Client: Which surface of the target does this binder cover?

Consultant: It covers a patch of strands, loops and a short helical stretch, mixing hydrophobic and charged side chains, on a dehydrogenase from Enterobacteriaceae.

Client: Here is the target, possibly one domain of the enzyme: MKSILIEKPNQLAIVEREIPTPSAGEVRVKVKLAGICGSDSHIYRGHNPFAKYPRVIGHEFFGVIDAVGEGVESARVGERVAVDPVVSCGHCYPCSIGKPNVCTTLAVLGVHADGGFSEYAVVPAKKCVENS

And the starting 64-residue minibinder: QPNFKLYILEGVHKKTGKKVTVWVLAFRDSGLASYLYVDEDGNDVDEDDVNSPADEVIEEFLNQ

Modelled complex:
């Protein structure tokens, strides 16, 4: 599959990668559209101190679930979804008391983890919202 | 043919004549594209204020 990779600040490449297999609780989304935001430009220029390189950017993306991992219903394959890029760990104190918005290890797809500038993206199933 | 292509183009601000960097991410399967217009200071620019070849490159990509 093709991905748009920021290898380091000001170094962008289109790379060929293996199509990922979703792990337990994850799905694979075949990306149909990804948005571009000013924060993507900031990551490319090295102006985001939280970005980790190398990085596939893109935090606003939509697509179709084409594979599911263990514990995810196979009936979700074919769903058209929007992806919530903000991923909480689920096991820190804020998460355990139902406040995942202040997760101590909060990760954003396309910033801390690979995002939607790719033919496929693996994401937590609970971050995929069906949008018809 | 690839399903998507990223273009980084040079546009011109209609009012100031200054350089605007234009990002275009085009998707073949959906026929859709996403845009970002950024000035030299890294600030977002309204697409209505920019002259760029963005539409031409998208048409070329989708017709390949």
């Amino acid at each position: 599959m093709k991905s748009i990779l920021i290898e380091k600040p000001n170094q962008l490449a289109i790379v060929e990668r293996e199509i990922p297999t979703p792990s337990a609780g994850e799905v694979r989304v075949k990306v149909k559209l990804a948005g571009i935001c000013g924060s993507d430009s900031h990551i490319y220029r090295g102006h985001n101190p939280f970005a980790k390189y190398p990085r596939v950017i893109g935090h606003e993306f939509f697509g179709v679930i084409d594979a599911v991992g263990e514990g995810v219903e196979s009936a979700r394959v074919g769903e058209r979804v929007a992806v919530d890029p903000v991923v909480s760990c689920g096991h820190c104190y804020p998460c355990s008391i139902g406040k995942p918005n202040v997760c101590t290890t909060l990760a954003v797809l396309g910033v801390h983890a690979d995002g939607g500038f790719s033919e496929y993206a693996v994401v937590p199933a609970k971050k995929c919202v069906e949008n018809s | 043919q690839p399903n998507f292509k990223l273009y980084i183009l040079e546009g011109v601000h209609k009012k100031t004549g200054k350089k605007v960097t234009v990002w275009v991410l085009a998707f073949r399967d959906s026929g859709l594209a996403s845009y970002l217009y950024v000035d030299e200071d890294g600030n977002d620019v309204d697409e209505d204020d920019v002259n760029s070849p963005a539409d031409e490159v998208i048409e070329e990509f989708l017709n390949q």

How are mutants judged?

Consultant: Each is compared with the template, the best design so far. Structures and effects on binding alike come from a model's assessment of the interface, not from measurement.

Client: What does Ala33 to Gly do, in the binder's third strand?

Consultant: It is predicted to leave binding about the same. Alanine only grazes target Leu33 and glycine makes no lasting contact, so there seems little to lose. Ala33 stays.

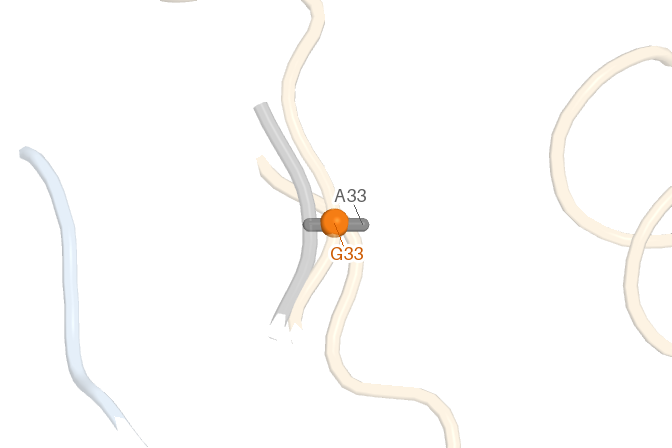
Ala33 to Gly, with the old side chain gray and the new orange; target residues, blue in close-ups, are too distant to appear here. These views use one predicted model apiece and draw its polar contacts as dashes; only those that persist from model to model count as bonds in the text.

Client: And Leu36 to Phe, along that strand?

Consultant: Predicted binding hardly changes, so leucine remains. Both side chains rest on target Ile36, Cys37 and Gly38, and the larger ring finds no new partner.

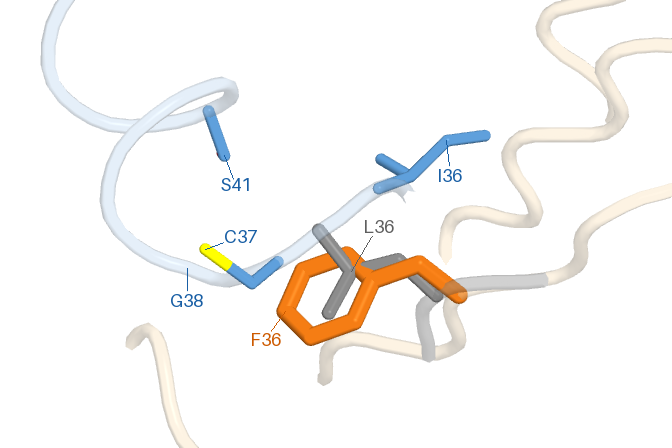
Leu36 to Phe, beside target Ile36, Cys37, Gly38 and Ser41.

Client: What about Phe27 to Glu, in the second strand?

Consultant: That is predicted to diminish binding. Phenylalanine lies across target Val31, Lys32, Leu33 and Ala34, while the mutant cannot be placed reliably. A carboxylate probably suits this largely nonpolar stretch poorly.

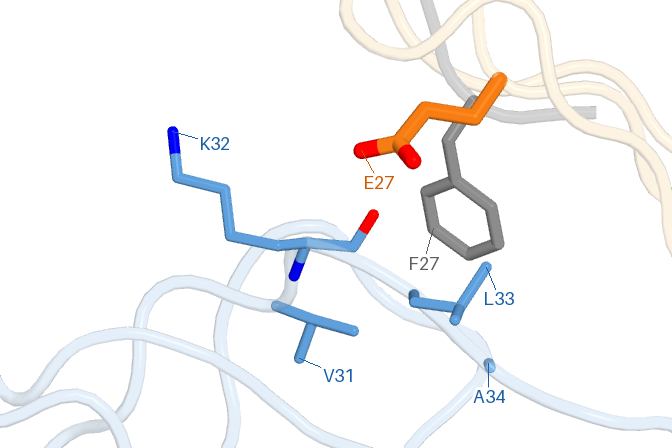
Phe27 to Glu, beside target Val31 through Ala34.

Client: Phe27 to Pro?

Consultant: This mutant is predicted to bind more weakly, and its position is uncertain. Proline removes the aromatic contact and a backbone hydrogen-bond donor, which may unsettle the strand.

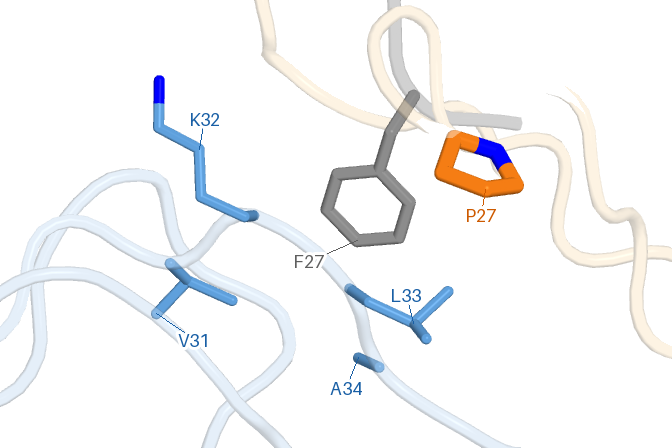
Phe27 to Pro, with target Val31 through Ala34.

Client: Phe27 to His?

Consultant: Binding is predicted to be similar, though again without a dependable placement. Histidine's flat ring might stand in for phenylalanine's, but no contacts confirm that. Phe27 stays.

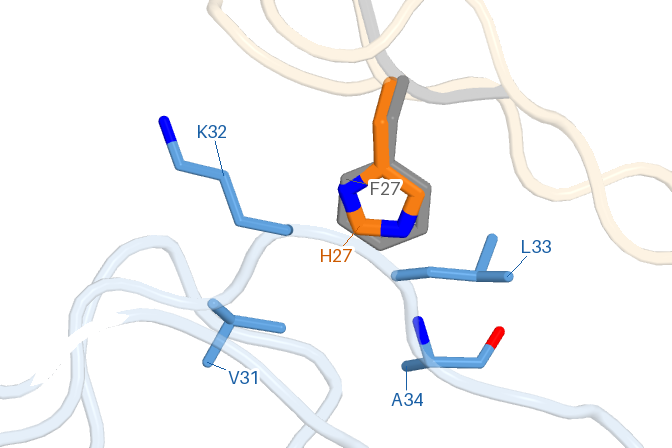
Phe27 to His, near target Val31 through Ala34.

Client: What happens with Phe4 to Leu, in the first strand?

Consultant: It is predicted to boost binding greatly, and this becomes the template. Leucine keeps phenylalanine's contacts with target Lys2, Ser3, Ile4 and Ser118 but releases Glu119, which now hydrogen-bonds to binder Asn3. The smaller side chain may let this edge settle better, although binder Asp29 loses its salt bridge to target Lys32.

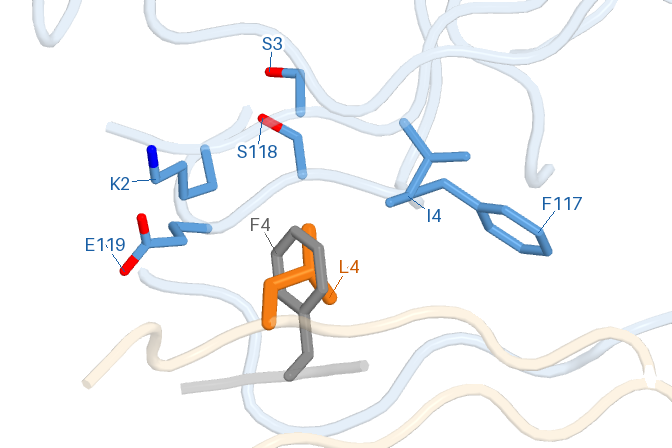
Phe4 to Leu, among target Lys2 through Ile4 and Phe117 through Glu119.

Client: Gly31 to Arg together with Leu32 to Lys?

Consultant: No real change is predicted, and neither is kept. At the start of the third strand, position 31 has no stable partner either way. Lysine touches target Leu33 as leucine does, perhaps through its hydrocarbon stem.

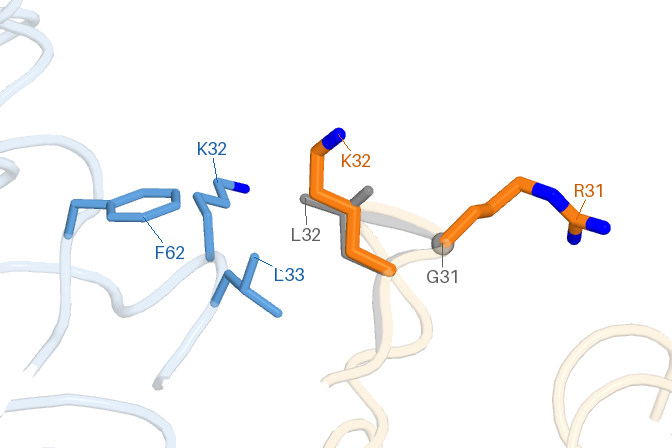
Gly31 to Arg and Leu32 to Lys, with target Lys32, Leu33 and Phe62.

Client: Leu6 to His, in the first strand?

Consultant: The mutant is predicted to bind far more weakly. Leucine nestles against target Ile4 and Leu12, whereas histidine yields no trustworthy arrangement. Those greasy partners probably disfavor a polar ring.

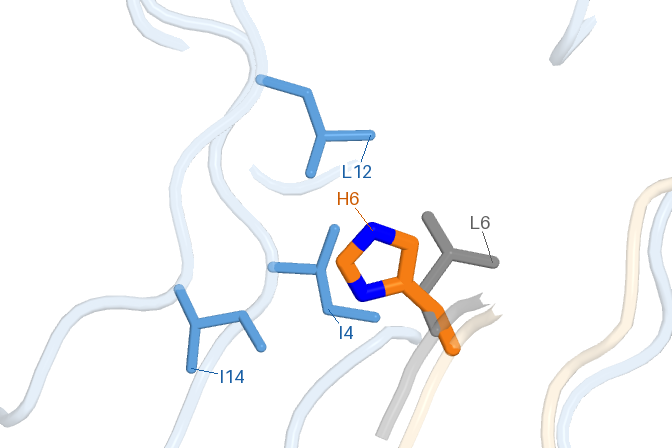
Leu6 to His, facing target Ile4, Leu12 and Ile14.

Client: Leu25 to Phe with Ser34 to Leu?

Consultant: Together they are predicted to diminish binding sharply. In the template, second-strand Leu25 meets target Ala34, Ile36 and Phe117, and third-strand Ser34 hydrogen-bonds to that alanine's backbone. The mutant's placement is unclear; crowding or loss of the hydroxyl could be responsible.

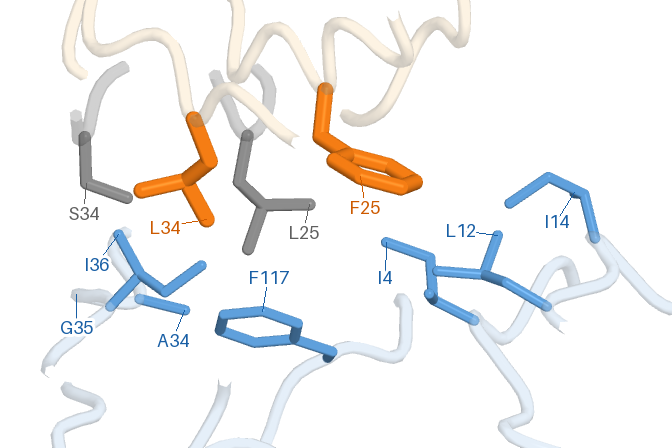
Leu25 to Phe and Ser34 to Leu, around target Ala34, Gly35, Ile36 and Phe117.

Client: How does Phe27 to Met fare?

Consultant: It is predicted to bind much more weakly. Of the target stretch from Val31 to Ala34, methionine reaches only Val31. Given histidine's result, a flat ring may matter more here than hydrophobicity alone.

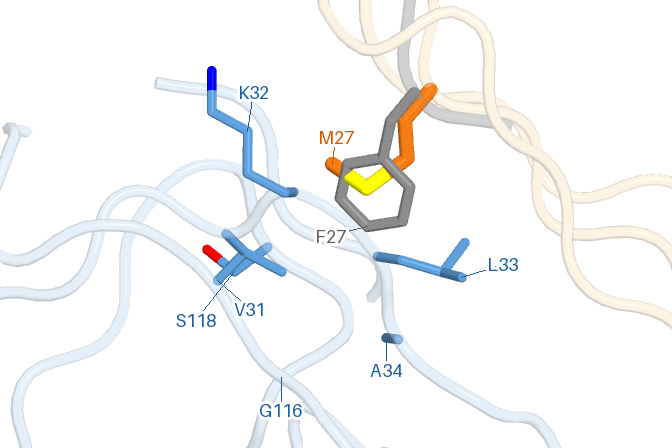
Phe27 to Met, with target Val31 through Ala34, Gly116 and Ser118.

Client: Glu60 to Arg, in the binder's helix?

Consultant: This charge reversal is predicted to boost binding, and it joins the template. Neither residue holds a contact with the target, so the contacts leave the gain unexplained.

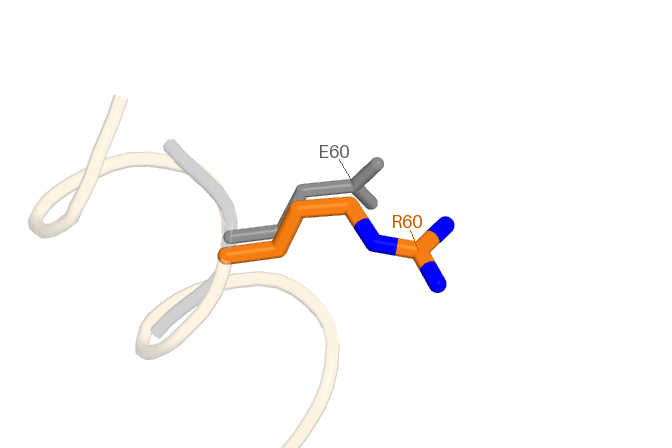
Glu60 to Arg, with no target residue near enough to draw.

Client: Ser30 to Gln plus Ser34 to Pro?

Consultant: The pair is predicted to diminish binding greatly. Both serines' hydrogen bonds to the target backbone vanish, at Lys32 and Ala34 respectively. Glutamine, in a loop, still touches target Lys32, and proline meets Leu33. Binder Leu4 also loses target Lys2 and Ser3, suggesting a shifted fit, but neither substitution can be singled out.

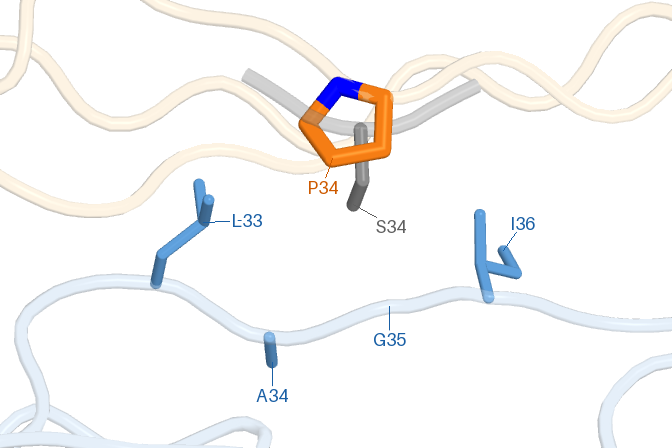
Ser34 to Pro, beside target Leu33 through Ile36.

Client: Leu6 to Ile?

Consultant: Predicted binding holds level, so Leu6 stays. Isoleucine retains target Ile4 and Leu12 and adds Phe117, while binder Asp29 nears the like-charged target Glu119. Either aliphatic side chain seems acceptable.

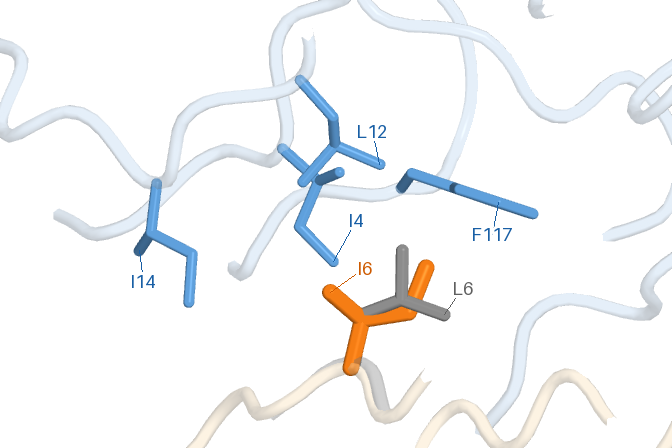
Leu6 to Ile, among target Ile4, Leu12, Ile14 and Phe117.

Client: Tyr35 to Lys, in the third strand?

Consultant: This mutant is predicted to bind more tightly and becomes the template. Both residues merely brush target Ile36, and binder Leu4 loses target Ser3, so the contacts offer no clear reason.

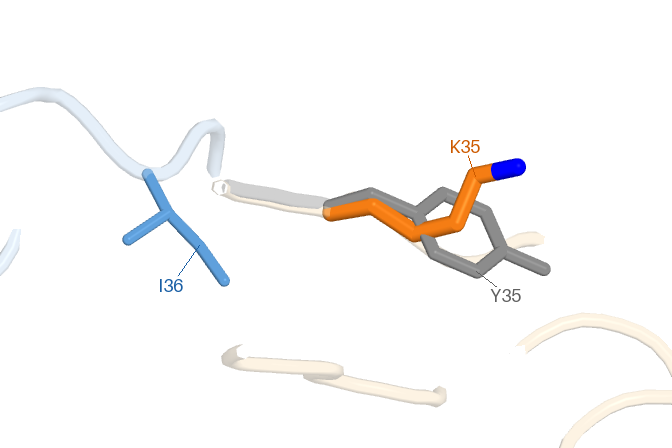
Tyr35 to Lys, near target Ile36.

Client: Val24 to Trp with Asp29 to Tyr?

Consultant: They are predicted to diminish binding severely. Second-strand position 24 only skims target Ile36 either way. In the loop, tyrosine trades aspartate's salt bridge with target Lys30 for packing against Lys30, Val31 and Glu119, plus hydrogen bonds to the backbone of the latter two. The lost charge pair or tryptophan's bulk may outweigh these additions.

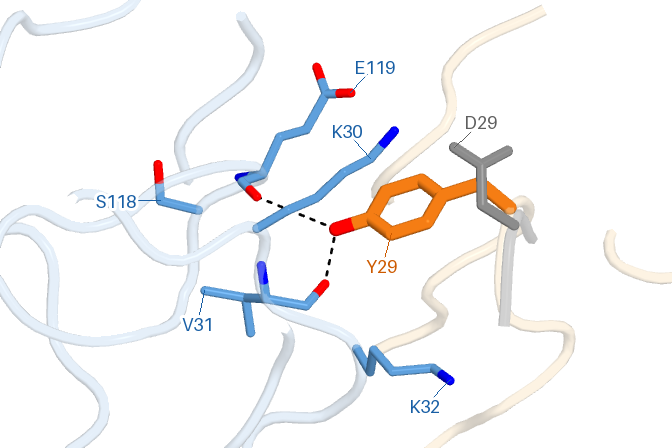
Asp29 to Tyr, with target Lys30, Val31, Lys32, Ser118 and Glu119.

Client: Leu32 to Ile?

Consultant: The design is predicted to bind more weakly. In this template leucine spans target Leu33 and Phe62, but isoleucine touches only Leu33. Branching nearer the backbone may shorten its reach.

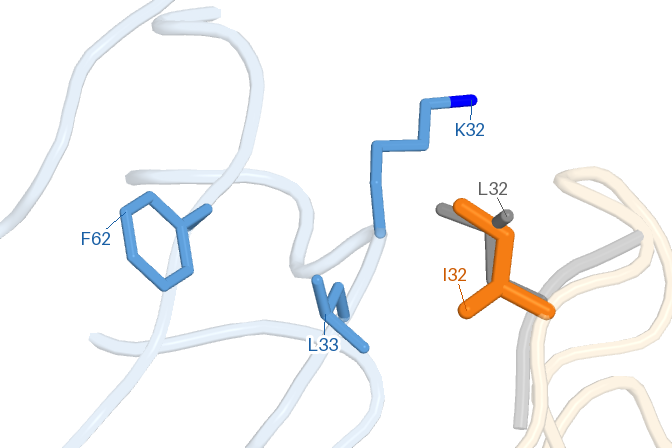
Leu32 to Ile, beside target Lys32, Leu33 and Phe62.

Client: Ile8 to Leu and Leu62 to Phe?

Consultant: They are predicted to boost binding, and both enter the template. In the first strand, isoleucine scarcely reaches target Leu12, whereas leucine settles against target Tyr44. Helix position 62 has no lasting target contact before or after. The new hydrophobic contact is a plausible cause, but the credit cannot be divided.

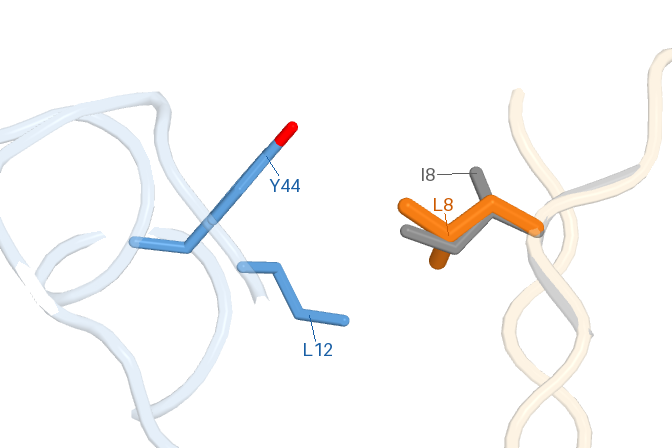
Ile8 to Leu, with target Leu12 and Tyr44.

Client: Leu25 to Phe by itself?

Consultant: It is predicted to diminish binding. The ring keeps target Ala34, Ile36 and Phe117 and adds Ile4, yet binder Leu4 loses target Ser3 and binder Asp29 loses its bridge to target Lys30. Extra bulk may displace the neighboring contacts.

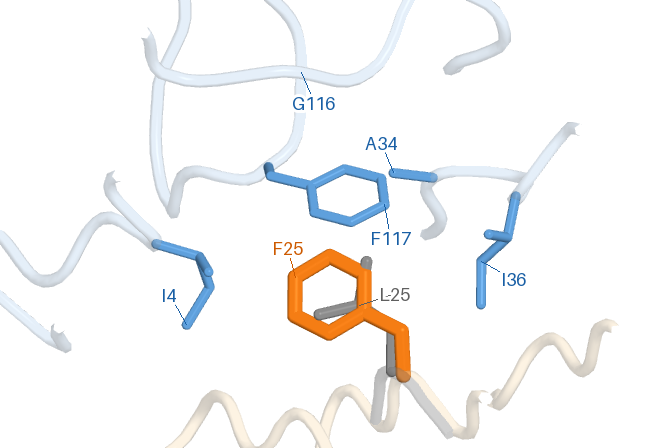
Leu25 to Phe, among target Ile4, Ala34, Ile36, Gly116 and Phe117.

Client: Asn3 to Asp with Leu25 to Ile?

Consultant: That mutant is predicted to bind more weakly. In the binder's opening loop, asparagine's hydrogen bond to target Glu119 gives way to a close pair of negative charges. Isoleucine keeps target Ile36 and Phe117 but loses Ala34. Either change could contribute.

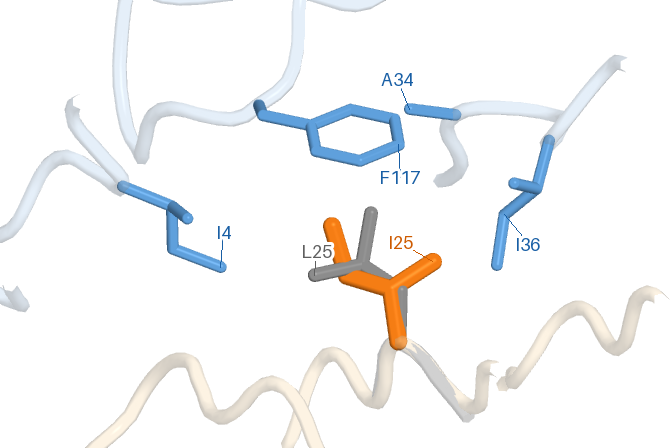
Leu25 to Ile, with target Ile4, Ala34, Ile36 and Phe117.

Client: Which design comes out best?

Consultant: The one carrying Phe4 to Leu, Ile8 to Leu, Tyr35 to Lys, Glu60 to Arg and Leu62 to Phe. It has a confidently modelled interface and is predicted to bind far more tightly than the start.

Its sequence is: QPNLKLYLLEGVHKKTGKKVTVWVLAFRDSGLASKLYVDEDGNDVDEDDVNSPADEVIERFFNQ

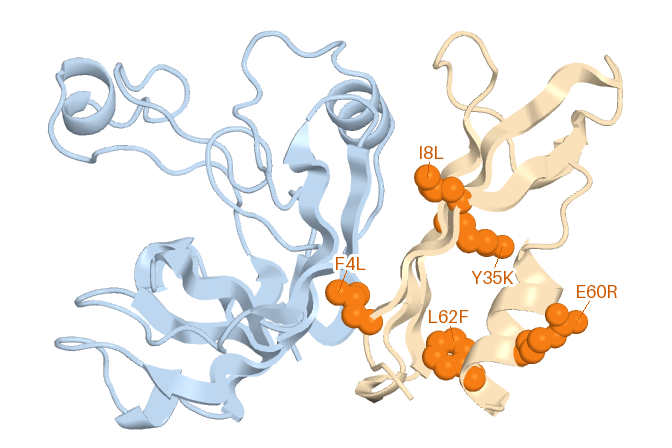
The final complex, with the target pale blue, the binder pale orange and side chains that differ from the start as orange spheres.

Client: So what does this target want from a binder?

Consultant: The predictions favor a sheet of well-sized hydrophobic side chains. That means leucine at binder positions 4, 25 and 32, and possibly 8; leucine or isoleucine at 6; and a flat ring at 27, most securely phenylalanine. Position 36 accepts leucine or phenylalanine, and 32 tolerates lysine alongside Arg31. Binder Trp23, never varied, covers target Ile36, Ser41, Tyr44 and Ile57.

They also favor keeping the binder's polar anchors, though these change only in paired substitutions: Ser30 and Ser34 on the target backbone, Asn3 on target Glu119, and Asp29 on target Lys30. Binder Lys35 and Arg60 are favored for reasons the contacts do not reveal.

They argue against histidine at 6, phenylalanine at 25, isoleucine at 32, and glutamate, proline or methionine at 27. Added contacts alone do not ensure tighter predicted binding, especially when existing ones are lost.